The binder faces a largely helical surface on dynein light chain from Albugo, where acidic and basic side chains lie among small hydrophobic ones. The chemical problem is to cover the greasy parts while giving partners to the charges that lose their water. The structures and outcomes here all come from computation, not from measurement.

Target: MSAFEVASYFWKGFFFDEMHGESKYEFRQVKDEVEIVVQKAISKVIDGQEYDHIKANDCIQNVLKVCIDELKQVSTNFKFIVTCHFQQRKGAALESHSSVYWDEDTDGSCVITWESSSLTAILYVYGLAL

Starting nanobody: QVQLVESGGGLVQAGGSLRLSCAASRRLSSAFTMAWFRQAPGKEREFVAKIEWLDGDTTYGDSVKGRFTISRDKGKNTVYLQMDSLKPEDTAVYYCAAGLGYRPSDSAESYSYWGQGTQVTVSS

Numbering runs sequentially along each chain, with no antibody scheme. Mutations are always in the binder. Each mutant is made from the baseline, the best design so far, and compared with it.

## Mutant 1

How would R26N+F32I change the interaction with the target?

Result: It is predicted to weaken it greatly. In the baseline's CDR1, R26 forms a salt bridge with target E33, and F32 packs against that same glutamate. The mutant gives up both charge and ring and has no reliable pose, so the blame cannot be divided.

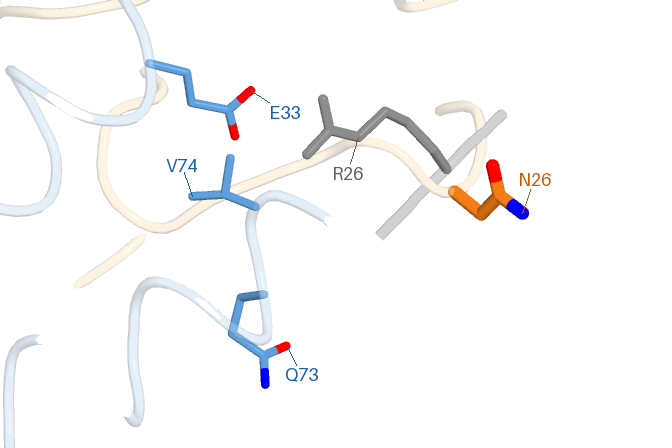
R26N laid onto the baseline pose near target E33, Q73 and V74, with the old side chain gray, the new one orange and target residues blue. Dashes in these pictures mark polar contacts in a single prediction; the text counts only contacts that most of the models share.

## Mutant 2

If we swap in G101R, does the binder hold on any differently?

Result: Yes, it is predicted to lose hold. G101 in CDR3 hydrogen-bonds through its backbone to target K40, whereas arginine only grazes I36 and K40. Binder A31 gains contacts with target V37 and K40, and binder Y102 with S43, without compensating. A positive charge near K40 may be unwelcome.

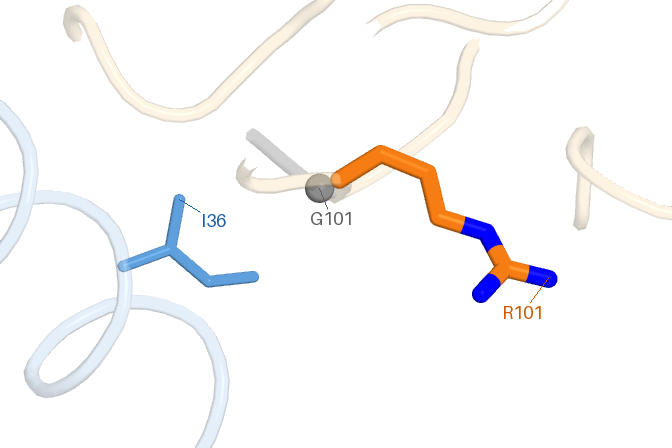
G101R beside target I36.

## Mutant 3

Does R26L strengthen binding?

Result: No, predicted binding gets much weaker. Leucine cannot continue R26's salt bridge to target E33, and the complex can no longer be modelled with confidence. Changing this position alone is enough to do the damage.

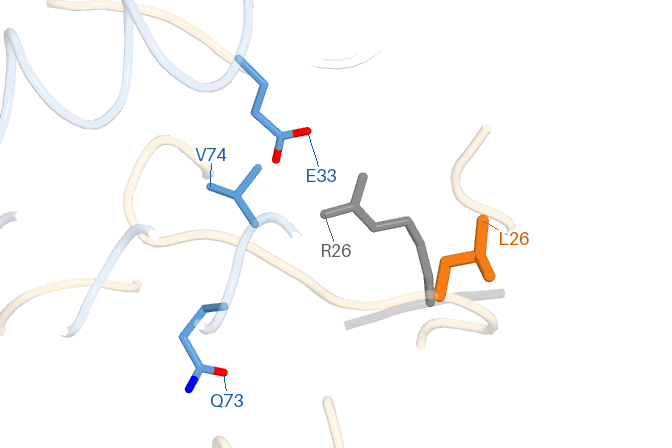
R26L with target E33, Q73 and V74.

## Mutant 4

Should S30R+G101Q go into the affinity-maturation round?

Result: No; it is expected to undermine binding badly. S30 in CDR1 hydrogen-bonds to target E70, and the backbones of S30 and G101 both bond to target K40. With two larger side chains here, no trustworthy pose emerges, and either mutation could be responsible.

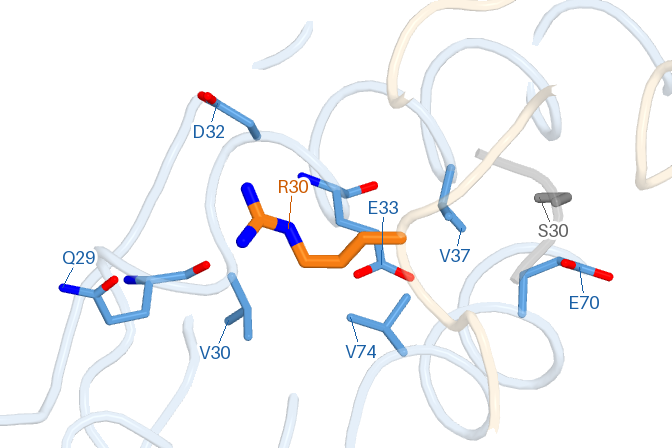
S30R laid onto the baseline pose, among target residues including E33, V37 and E70.

## Mutant 5

Would R26I be considered an affinity-maturing change?

Result: No, it sharply erodes predicted affinity. Like leucine, isoleucine offers target E33 no charge, and the binder's placement becomes uncertain. Arginine's long reach and positive tip are probably what this position needs.

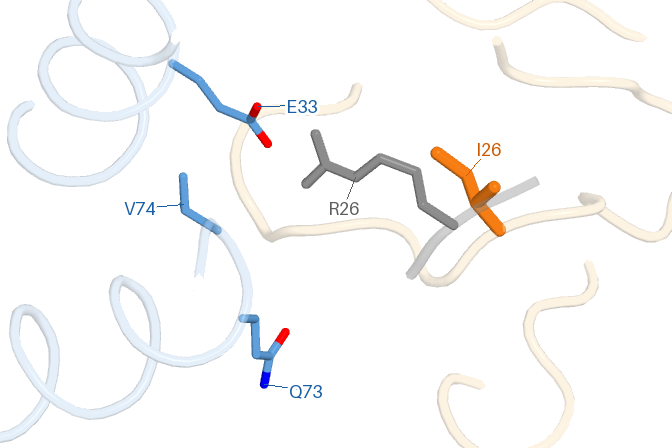
R26I with target E33, Q73 and V74.

## Mutant 6

How would A31S change the interaction?

Result: It would weaken it greatly, according to the model. A31 in CDR1 packs against target E33 and I36. Serine adds only a hydroxyl, yet leaves no dependable pose, perhaps because a polar group is costly to bury against isoleucine.

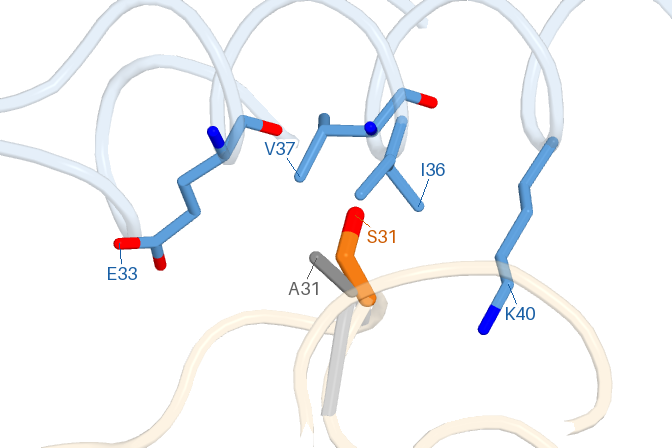
A31S laid onto the baseline pose near target E33, I36, V37 and K40.

## Mutant 7

With S30M+F32W swapped in, does the binder's hold change?

Result: Yes, it is predicted to hold on better, and this becomes the baseline. M30 keeps the backbone bond to target K40, bonds to E70 through its backbone too, and packs against V37, K40 and E70. W32 still lies against target E33 and adds a hydrogen bond, which tryptophan's ring NH allows and phenylalanine cannot offer. Elsewhere, binder Y102 gains a bond to target S43, while binder R27 lets go of Q73. Both mutations look useful, but neither is tested alone.

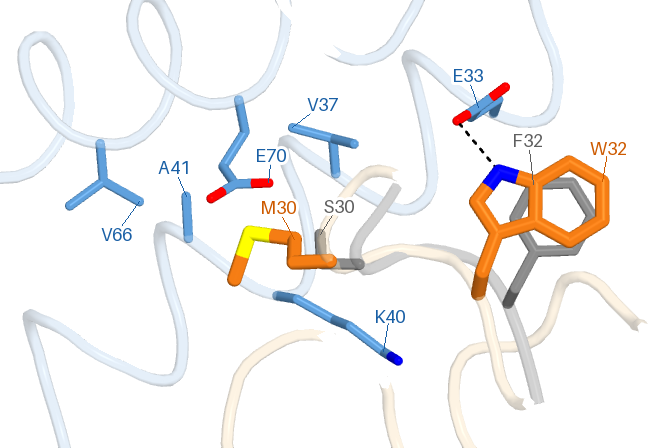
S30M+F32W with target E33, V37, K40, A41, V66 and E70.

## Mutant 8

Does L100M strengthen binding?

Result: Yes, it strengthens modelled binding and is carried forward. This CDR3 position packs against target E33 before and after, and binder L54 gains packing on target E70. Flexible, unbranched methionine may settle more comfortably, though the contacts do little to explain the gain.

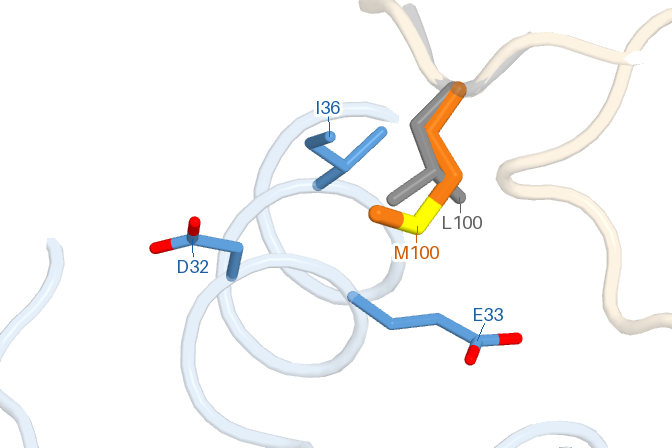
L100M near target D32, E33 and I36, with the old binder laid onto the new pose.

## Mutant 9

Should A31G go into the affinity-maturation round?

Result: No; it is predicted to undermine binding severely. Glycine removes the methyl group resting on target I36, and the model finds no convincing arrangement. Lost packing or a looser CDR1 could account for this.

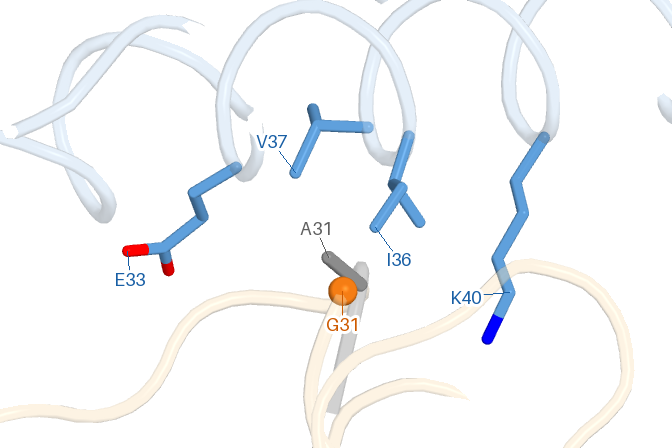
A31G with target E33, I36, V37 and K40.

## Mutant 10

Would R27Q count as affinity-maturing?

Result: No, it erodes predicted affinity. In the current baseline, R27 in CDR1 hydrogen-bonds to the backbone of target K72; glutamine bonds to Q73 instead. Hydrogen bonds are not interchangeable, and a charged donor may suit this helix end better.

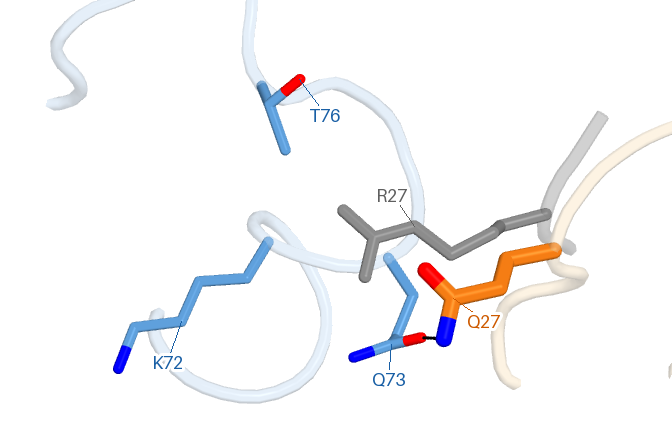
R27Q with target K72, Q73 and T76.

## Mutant 11

How would S29L+A31Y change the interaction?

Result: It is expected to weaken it drastically. S29 in CDR1 hydrogen-bonds to target E33 and packs on Q73, while A31 sits against I36. The mutant loses serine's hydroxyl, adds bulk at both positions and has no credible pose. Crowding is plausible, but the two effects cannot be separated.

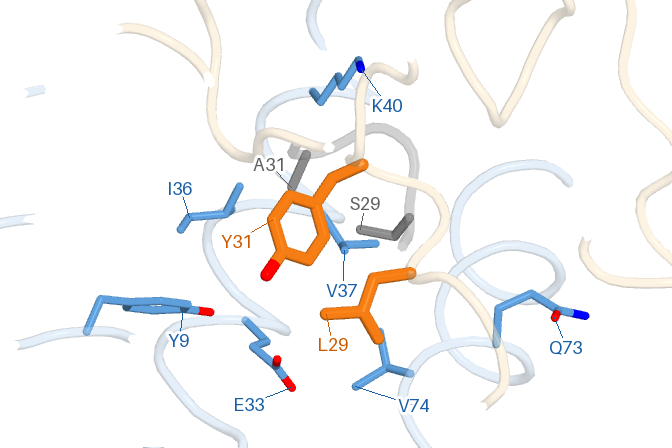
S29L+A31Y among target residues including E33, I36 and Q73.

## Mutant 12

If we swap in G101D, does the binder hold on any differently?

Result: Yes, its predicted hold improves, making it the new baseline. D101 keeps the backbone bond to target K40, and binder A31 gains one to the same lysine. That A31 bond also appears with G101R, so it cannot be the whole explanation. Negative charge near K40 may help, although no salt bridge is seen.

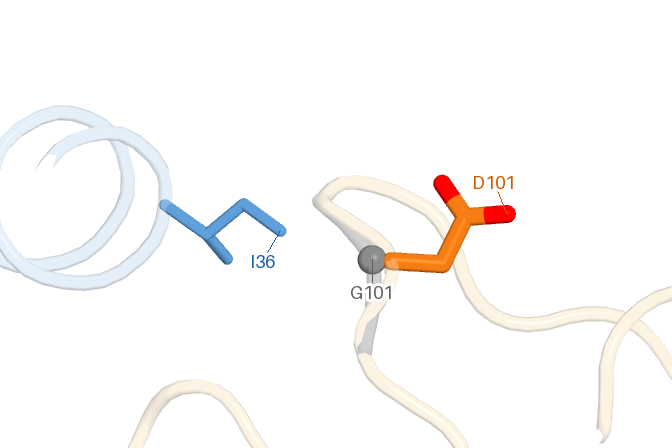
G101D beside target I36.

## Mutant 13

Does S29D strengthen binding?

Result: No, computed binding gets far weaker, and the pose becomes unreliable. Serine can donate a hydrogen bond to target E33, whereas aspartate is a larger acceptor that probably repels the glutamate.

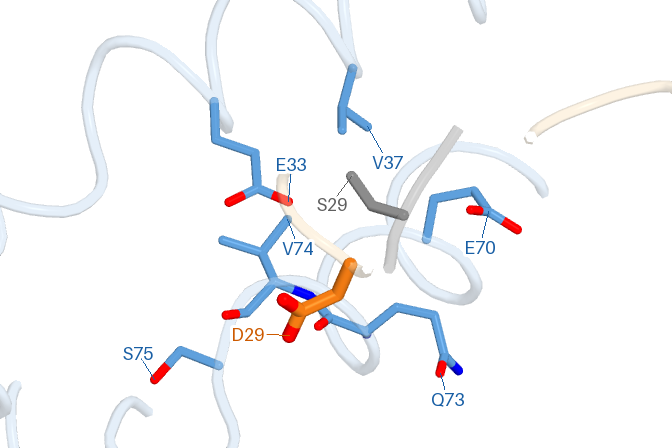
S29D laid onto the baseline pose, with target residues including E33, E70 and Q73.

## Mutant 14

Should W32R go into the affinity-maturation round?

Result: No; in the prediction it undermines binding heavily. W32 both packs on target E33 and hydrogen-bonds to it. Arginine could in principle pair with that glutamate, yet no well-defined complex appears, suggesting that the broad ring matters more than added charge.

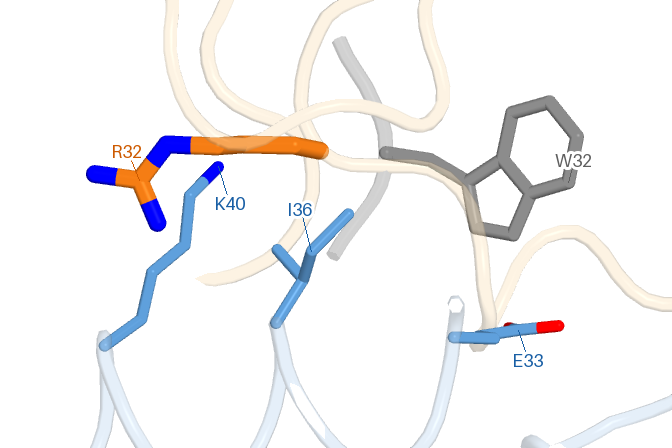
W32R laid onto the baseline pose near target E33, I36 and K40.

## Mutant 15

Would L54N+D55P be considered affinity-maturing?

Result: No, predicted affinity stays about flat, and the baseline is kept. In CDR2, L54 packs on target K44 and E70, and D55 forms a salt bridge with K44. N54 hydrogen-bonds to E70 instead, while P55 makes no lasting contact. Either these contacts contribute little or the changes offset each other.

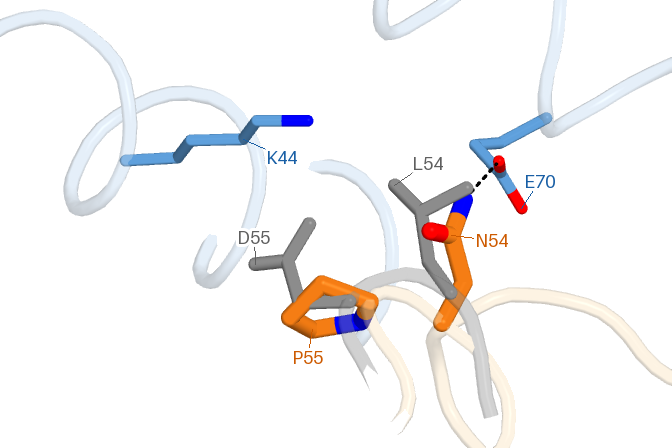
L54N+D55P with target K44 and E70.

## Mutant 16

How would P104A change the interaction?

Result: It is predicted to weaken it greatly, leaving the docking uncertain. P104 in CDR3 only brushes target K40, so direct contact hardly explains the loss. Proline restricts the backbone and may hold the loop in shape.

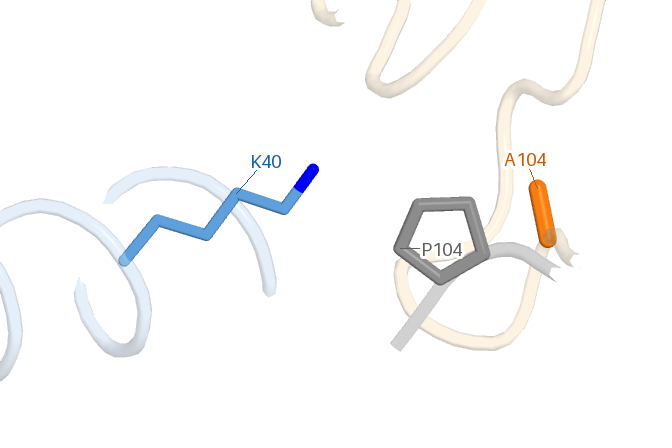
P104A laid onto the baseline pose beside target K40.

## Mutant 17

With S29N swapped in, does the binder's hold change?

Result: Yes, its modelled hold falls steeply, with no settled pose. Asparagine is neutral and could donate a hydrogen bond to target E33, as serine does. Charge repulsion therefore cannot explain every loss here; the spot between target E33 and Q73 probably needs serine's small size and geometry.

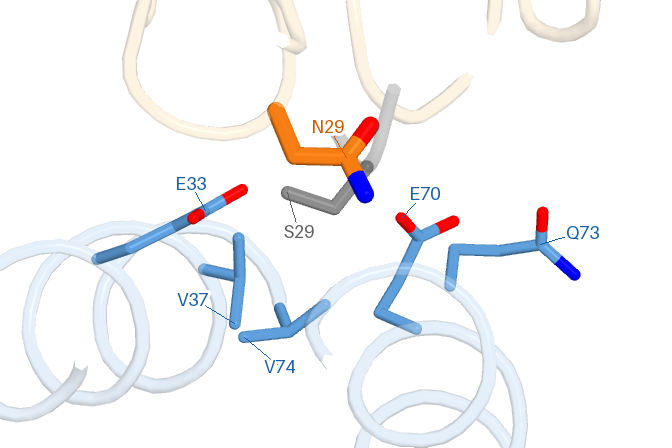
S29N with target E33, V37, E70, Q73 and V74.

## What the target wants

The best design carries S30M+F32W+L100M+G101D. It is predicted to bind far better than the starting nanobody, with a confidently modelled interface.

Final nanobody: QVQLVESGGGLVQAGGSLRLSCAASRRLSMAWTMAWFRQAPGKEREFVAKIEWLDGDTTYGDSVKGRFTISRDKGKNTVYLQMDSLKPEDTAVYYCAAGMDYRPSDSAESYSYWGQGTQVTVSS

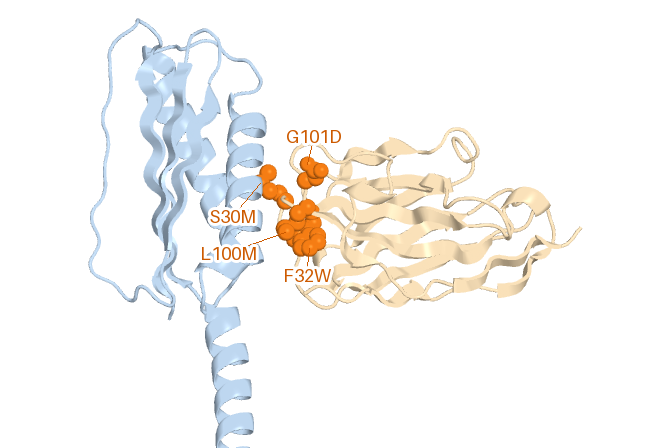
The final complex, with the target pale blue, the binder pale orange and side chains that differ from the start as orange spheres.

The predictions favor an interface led by CDR1 and organized around target E33 and K40. Around E33, they favor binder R26 for a salt bridge, S29 for a compact hydroxyl, W32 for a ring that also donates a hydrogen bond, and M100 for flexible packing. Binder M30 lays a long hydrophobic chain across target V37, K40, A41, V66 and E70, though its benefit is known only together with W32. Binder A31 supplies a single methyl against target I36, and R27 reaches the backbone of K72.

Target K40 takes hydrogen bonds from the backbones of binder M30, A31 and D101, with Y102 packed alongside and bonded to target S43. Here the predictions favor an acidic residue at binder position 101 and proline at 104, while CDR2 positions 54 and 55 appear more tolerant.

The predictions argue against replacing either CDR1 arginine with a neutral residue, enlarging S29, making A31 smaller or polar, trading W32 for arginine, or putting a positive charge at 101.